User: The target is a DUF952 domain-containing protein from Chitinophagaceae.

Target sequence: MIYHVLKKADWENALQQGVYKPASLSTEGFIHASKATQVAGVLQRYFKNEKDLLLLHINEHALLEPFTYEFSESVNDEFPHIFGPMNLDAVINVEPI

Starting binder: GKVILKPKLDIQYDENGNPKAFVITVEVIKPSGKKEKHYLPKKRGEEPRYYSKGADEPVKLKRKLKKNFTLEEILEIYEEYVEAVKKEYGQ

Predicted starting complex, target first:
Amino acid sequence: MIYHVLKKADWENALQQGVYKPASLSTEGFIHASKATQVAGVLQRYFKNEKDLLLLHINEHALLEPFTYEFSESVNDEFPHIFGPMNLDAVINVEPI
Amino acid sequence: GKVILKPKLDIQYDENGNPKAFVITVEVIKPSGKKEKHYLPKKRGEEPRYYSKGADEPVKLKRKLKKNFTLEEILEIYEEYVEAVKKEYGQ
Repeated sequence: MIYHVLKKADWENALQQGVYKPASLSTEGFIHASKATQVAGVLQRYFKNEKDLLLLHINEHALLEPFTYEFSESVNDEFPHIFGPMNLDAVINVEPI
Repeated sequence: GKVILKPKLDIQYDENGNPKAFVITVEVIKPSGKKEKHYLPKKRGEEPRYYSKGADEPVKLKRKLKKNFTLEEILEIYEEYVEAVKKEYGQ
């Protein structure tokens, strides 16, 4: 199980379009994801004082696009990166946070 | 100067144990300590979408890859891509 934090509005747009394509696909080439233990740190580093957030619970084995774990020196840990648009049927649960 | 290459291969499998996708990552560490990353992500049925981080352009294989692949073919592509990156950096 891997996780992804996003704005509620971005998830609503993904539902309307039938696929999730965040800006990071264009700017970095992949979607940032997290292990369960990394979510709190992601919220603190990138989403501090942000409202209307959702946590996606993603079955990585149901992803259609390739993924890998990449080391982040700033966090000293490996993070999952998804190299393409995310199919919505890989999302098992949507949790308000 | 001499660079350090750190290649990695990740393979995703379908429910029958057959490879369905893979990512080749080659991290290049220059003598200055600057890091450049080259990616070959590929899934069954599609052309690879080459990408880079820190470099101006991704390293690409010159040949067209088949839509489907076996584990043996993935390993051959992996070795070929690592060699392509080595050549790009004069190694």

Model: All structures and binding effects here are computed predictions, not measurements.

User: If we put leucine in place of the binder's Thr25 and lysine in place of Tyr51, do we lose predicted affinity?

Model: No, we gain it. On strand 2, Leu25 packs against target Glu70, which threonine only grazes. On strand 4, Lys51 keeps tyrosine's contact with target Gly29 but loses those with Glu28. Either mutation could be responsible, and this mutant becomes the parent.

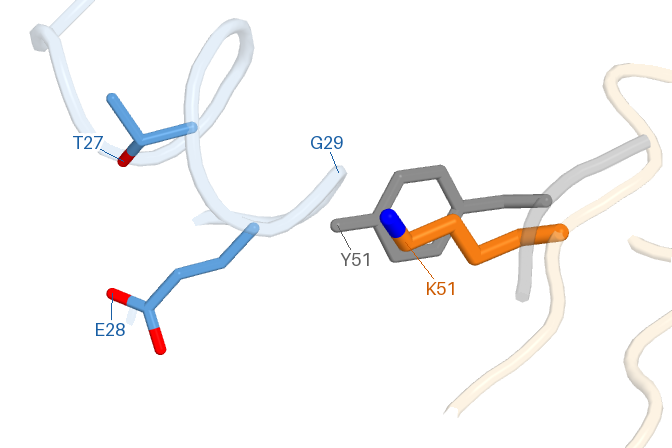
Lysine in place of Tyr51 near target Glu28 and Gly29, with the old side chain gray, the new one orange and the target blue. Only one of the repeated predictions is pictured each time, with dashes for its possible hydrogen bonds; the description keeps to bonds found in a majority of the models.

User: What does leucine in place of Ala21, with aspartate in place of Lys51, do to predicted affinity?

Model: It reduces it sharply, leaving no reliable pose. Leucine may crowd target Pro66, where the small alanine rests, and aspartate may be repelled by target Glu28.

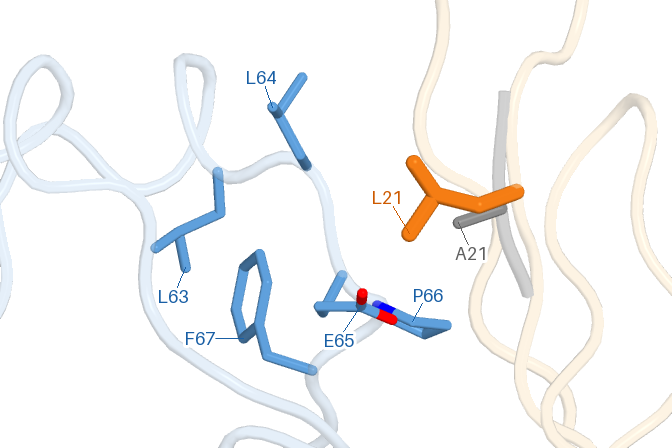
Leucine in place of Ala21, near target Glu65 and Pro66.

User: Does modelled binding survive isoleucine in place of Pro41 intact?

Model: No, it weakens. Both side chains on strand 3 touch target Pro66 and Phe83, but the binder's Val23 loses target Phe67. Perhaps the branched isoleucine shifts how the sheet sits.

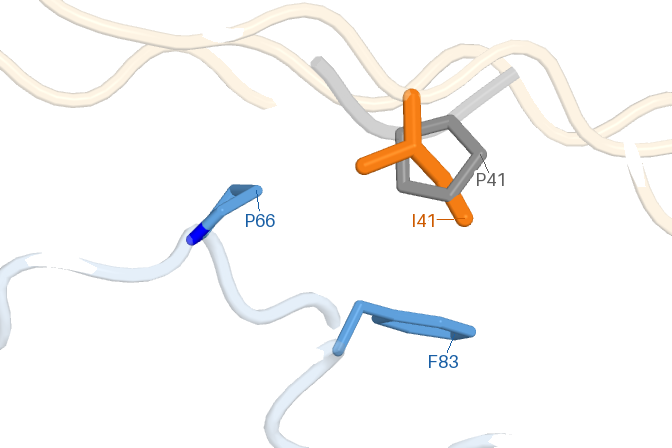
Isoleucine in place of Pro41, beside target Pro66 and Phe83.

User: With glutamate in place of Tyr39 and valine in place of Lys43, is the binder predicted to beat the parent?

Model: No, it is far poorer, with no dependable placement. Tyr39 hydrogen-bonds to target Glu70 and packs against Phe83, while Lys43 forms a salt bridge with target Glu65. Removing both and adding negative charge probably suits this acidic surface badly.

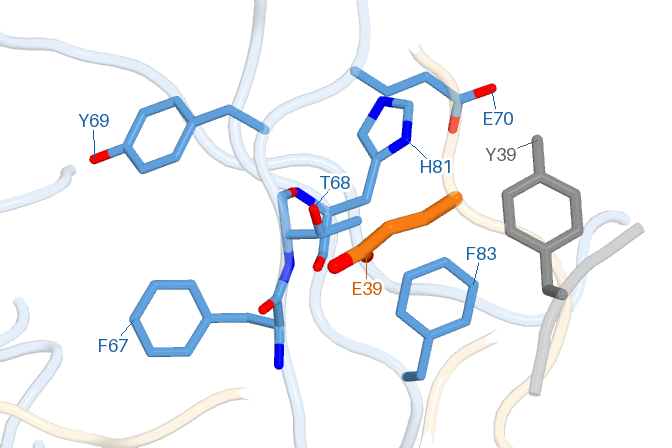
Glutamate in place of Tyr39, laid onto the parent's pose near target Glu70 and Phe83.

User: Describe the change in predicted affinity with histidine in place of Lys37 and isoleucine in place of Pro41.

Model: It falls. Histidine, usually uncharged, loses lysine's salt bridge to target Glu70, and Ile41 keeps target Phe83 but not Pro66. Isoleucine is already unfavorable alone, so histidine's share is unclear.

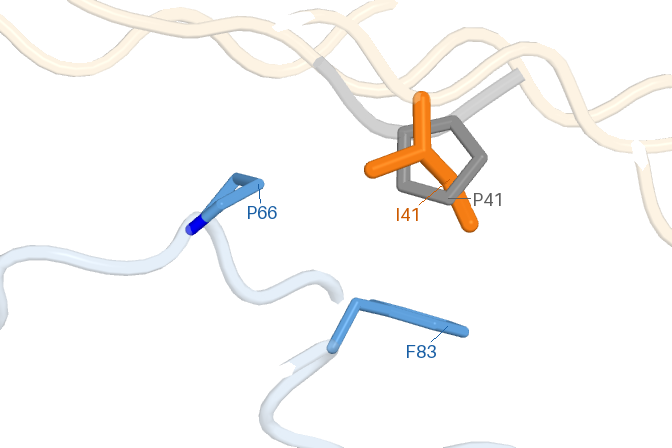
Isoleucine in place of Pro41, with target Pro66 and Phe83.

User: Is arginine in place of Gln12 tolerated without loss of predicted affinity?

Model: No, much is lost, and the pose becomes uncertain. From strand 1, Gln12 packs against target Phe67 and hydrogen-bonds to its backbone. Arginine may be too long for that spot.

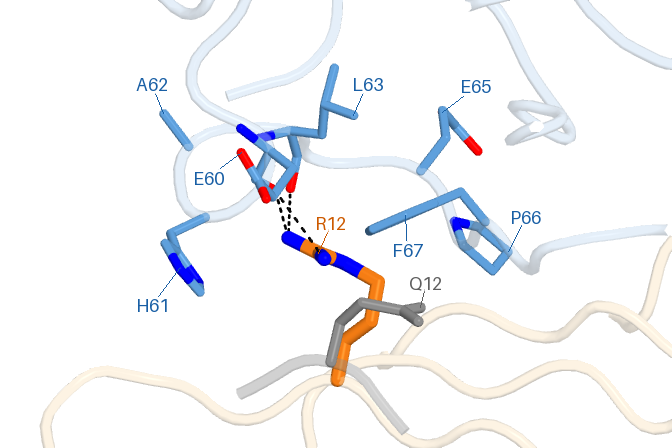
Arginine in place of Gln12, near target Pro66 and Phe67.

User: If we put methionine in place of Lys20, do we lose predicted affinity?

Model: Yes, it falls. Lysine on strand 2 hydrogen-bonds to the backbone of target His61 and Leu63. Methionine lies against target Leu64 instead, which apparently cannot make up for having no side-chain donor.

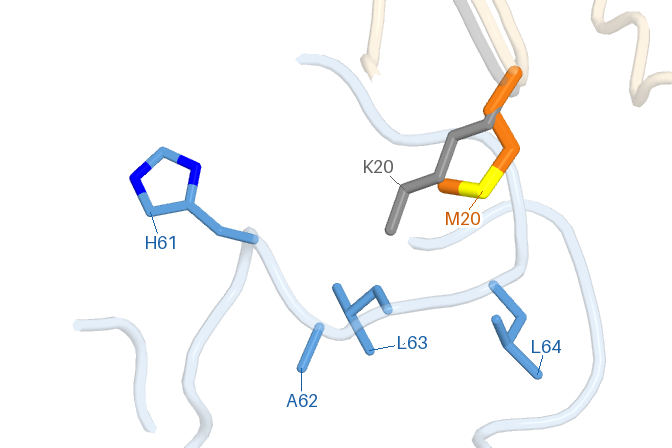
Methionine in place of Lys20, near target His61, Leu63 and Leu64.

User: What does isoleucine in place of Lys8, with glutamate in place of Val23, do to predicted affinity?

Model: It lowers it greatly, and no convincing pose emerges. Lys8 hydrogen-bonds to the backbone of target Tyr69, and Val23 nestles against target Pro66, Phe67, Thr68 and Phe83. Burying a charge there is probably costly, though the lost lysine may also matter.

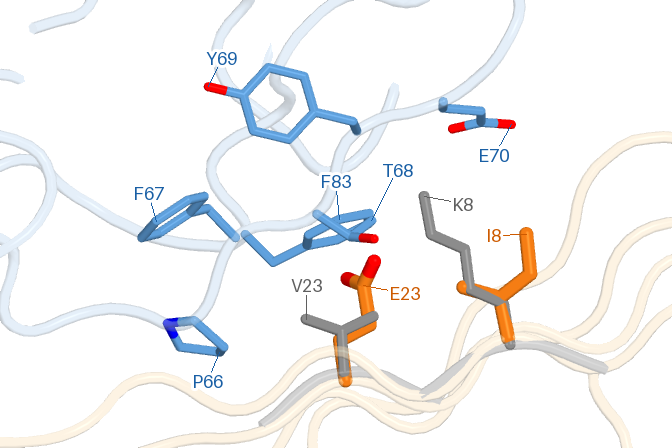
Glutamate in place of Val23 and isoleucine in place of Lys8, laid onto the parent's pose near target Pro66, Tyr69 and Phe83.

User: Does modelled binding survive methionine in place of Lys35 and arginine in place of Lys51?

Model: Yes, essentially intact. Met35 gives up the salt bridge to target Glu73, while Arg51 keeps the positive charge and the contact with target Gly29. That bridge looks dispensable, unless arginine compensates. The parent stays.

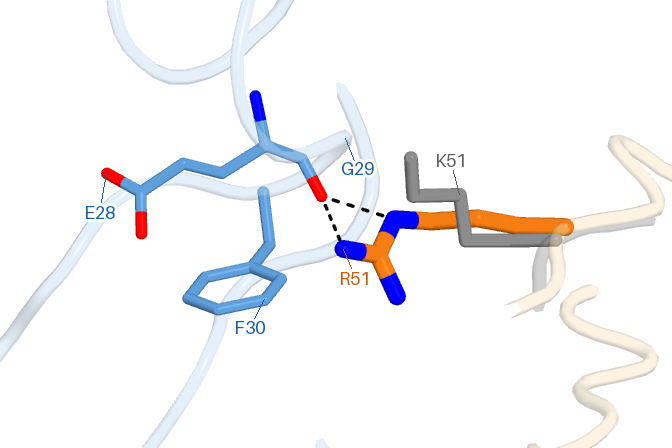
Arginine in place of Lys51, near target Glu28, Gly29 and Phe30.

User: Is the mutant with tryptophan in place of Phe22 and tyrosine in place of Pro41 a better predicted binder?

Model: No, it is much poorer and has no trustworthy pose. Tyrosine may not fit where proline meets target Pro66 and Phe83. Phe22 only brushes target Pro66, so tryptophan might instead disturb the binder's own fold.

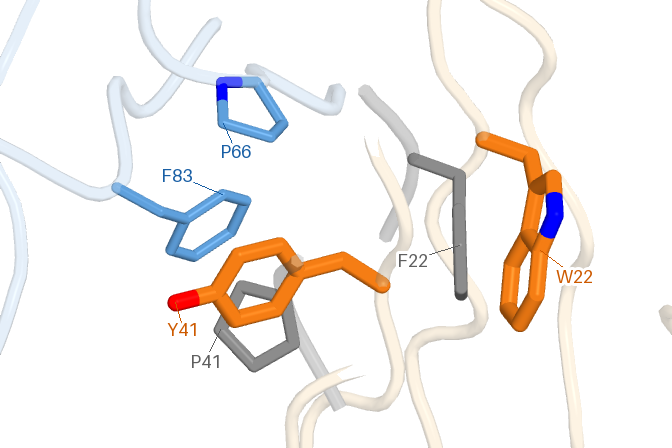
Tyrosine in place of Pro41 and tryptophan in place of Phe22, near target Pro66 and Phe83.

User: How does predicted affinity change with isoleucine in place of Asp10 and methionine in place of Lys43?

Model: It falls steeply, and the binder finds no clear placement. Asp10 hydrogen-bonds to target Thr68, and Lys43 pairs with target Glu65. Neither nonpolar replacement can supply those interactions, which may explain the drop.

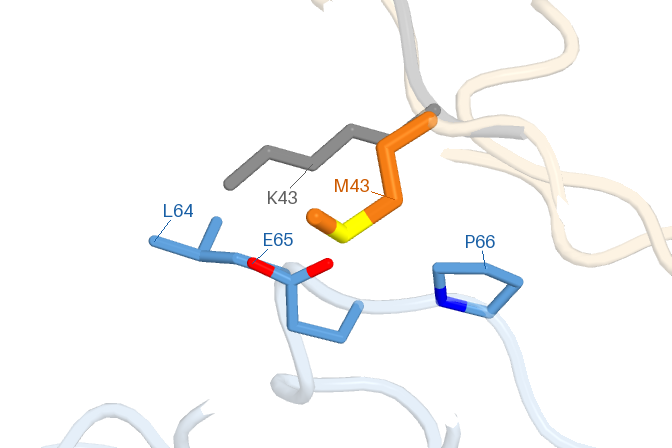
Methionine in place of Lys43, laid onto the parent's pose near target Glu65.

User: Is asparagine in place of Gln12 tolerated without loss of predicted affinity?

Model: Yes, and it even improves. Asparagine keeps the packing and backbone hydrogen bond with target Phe67, and the binder's Lys43 regains a contact with target Pro66 that the first mutant loses. The shorter amide may let the chains settle closer. This becomes the parent.

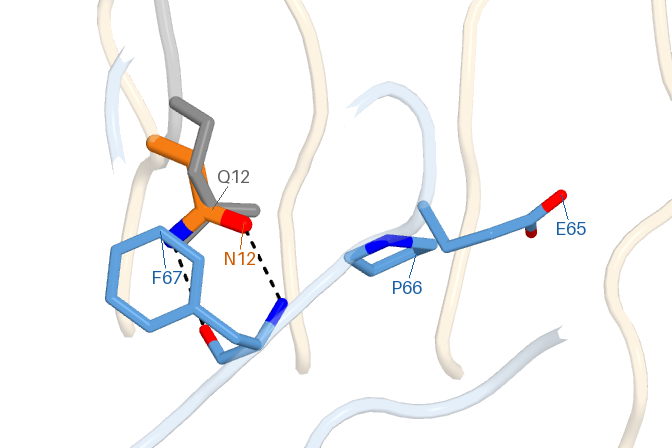
Asparagine in place of Gln12, beside target Pro66 and Phe67.

User: If we put asparagine in place of Ala21 and tyrosine in place of Phe22, do we lose predicted affinity?

Model: Yes, it falls. Asn21 retains target Pro66 and adds a hydrogen bond to the backbone of target Leu64, while position 22 still hardly reaches the target. These contacts do not explain the loss.

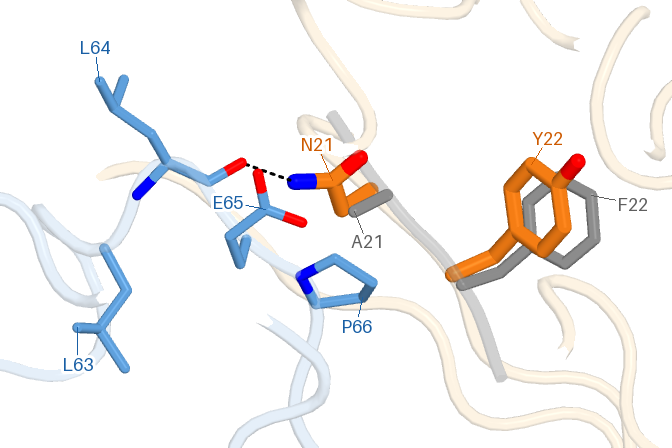
Asparagine in place of Ala21 and tyrosine in place of Phe22, near target Leu64 and Pro66.

User: What does asparagine in place of the binder's Thr70, with lysine in place of its Glu83, do to predicted affinity?

Model: It raises it. Neither the loop position 70 nor the helix position 83 contacts the target steadily, before or after. Elsewhere, binder Asp10 gains a hydrogen bond to the backbone of target Tyr69, and binder Lys20 gains contacts with target Glu60 and His61. The effect seems indirect, perhaps through a more positive overall charge. Both mutations join the parent.

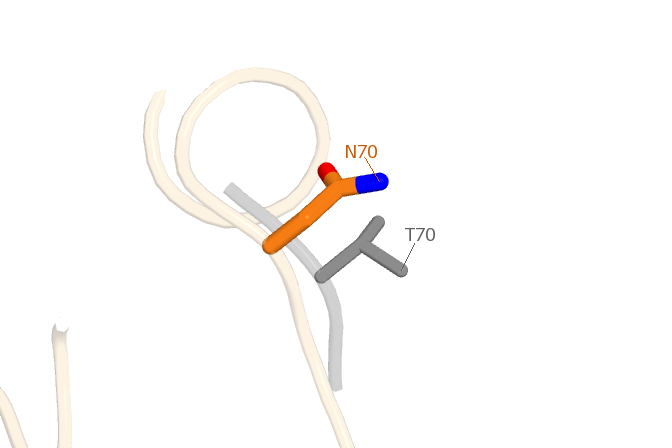
Asparagine in place of Thr70, with no target residue close enough to draw.

User: Does modelled binding survive isoleucine in place of Lys43 and glutamine in place of Lys51 intact?

Model: No, it weakens greatly. Ile43 still touches target Glu65 and Pro66 but forms no salt bridge. In this parent, Lys51 hydrogen-bonds to the backbone of target Glu28 and packs against Gly29, Phe30 and Phe83. Glutamine bonds to the Gly29 backbone instead and packs only against Phe83. Losing two positive charges probably hurts.

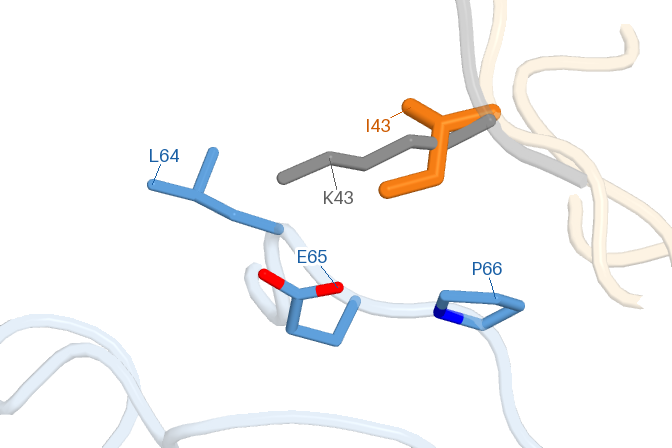
Isoleucine in place of Lys43, beside target Glu65 and Pro66.

User: Is the mutant with phenylalanine in place of Glu15 and arginine in place of Lys43 predicted to outdo the parent?

Model: No, they are on par. Phe15, in a loop, loses glutamate's contacts with target Asn59 and His61. Arg43 preserves the salt bridge to target Glu65, suggesting that either positive residue can serve. The parent stays.

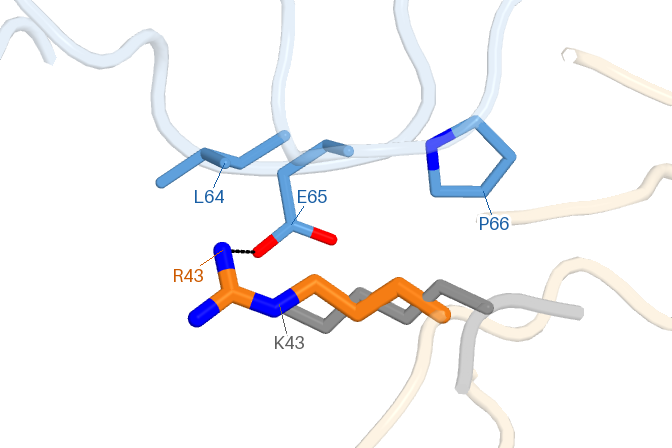
Arginine in place of Lys43, beside target Leu64 and Glu65.

User: Describe the change in predicted affinity with glutamine in place of Lys20.

Model: It holds about steady, so the parent stays. Glutamine loses target Glu60 and His61 but keeps the hydrogen bond to the Leu63 backbone. Given the methionine result, donating a hydrogen bond seems more important here than charge.

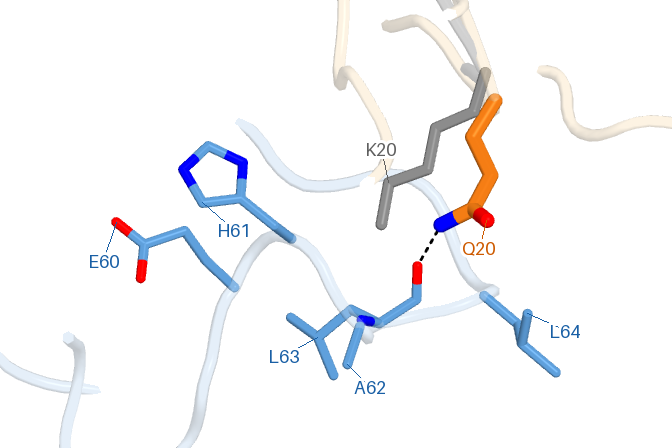
Glutamine in place of Lys20, near target Glu60, His61 and Leu63.

User: Are tryptophan in place of Tyr39 and isoleucine in place of Pro41 tolerated without loss of predicted affinity?

Model: No, the loss is large. Trp39 keeps target Glu70 and Phe83 and adds Phe30, and Ile41 keeps proline's partners. However, binder Val23 loses target Phe67 and Phe83, so the bulkier pair may prop the surfaces apart.

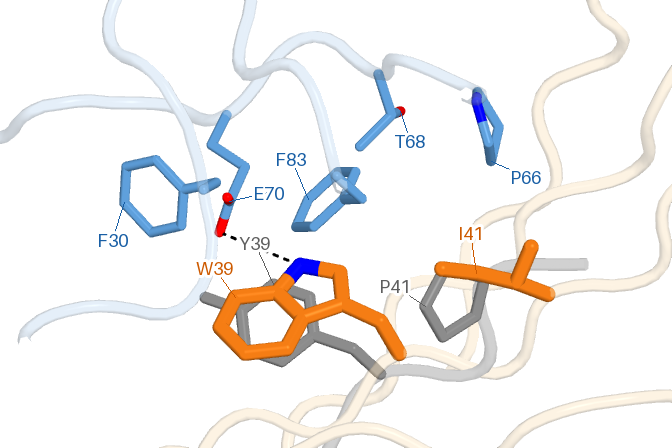
Tryptophan in place of Tyr39 and isoleucine in place of Pro41, near target Phe30, Pro66, Glu70 and Phe83.

User: Which design is best overall?

Model: The one carrying Asn12, Leu25, Lys51, Asn70 and Lys83. It has a confidently modelled interface and is predicted to bind far better than the starting design.

Final binder: GKVILKPKLDINYDENGNPKAFVILVEVIKPSGKKEKHYLPKKRGEEPRYKSKGADEPVKLKRKLKKNFNLEEILEIYEEYVKAVKKEYGQ

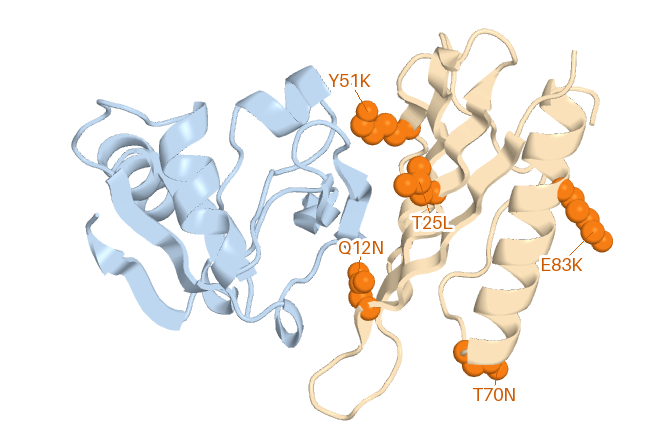
The final complex, with the target pale blue, the binder pale orange and side chains that differ from the start as orange spheres.

User: What does this target want from a binder?

Model: The predictions favor compact side chains against target Pro66, Phe67 and Phe83: the binder's Ala21, Val23 and Pro41, flanked by Tyr39 and Leu25. Around them, they favor hydrogen bonds to the target's backbone, from a short amide at binder position 12 and a donor at 20, with Lys8 and Asp10 engaging target Thr68 and Tyr69. Positive residues at binder positions 37, 43 and 51 appear to suit the acidic surface around target Glu70, Glu65 and Glu28.

The predictions disfavor arginine at binder position 12, methionine at 20 and isoleucine at 41. On the less certain evidence of paired mutations, they also disfavor extra bulk at 21 or 39, acids at 23, 39 or 51, and uncharged residues at 43.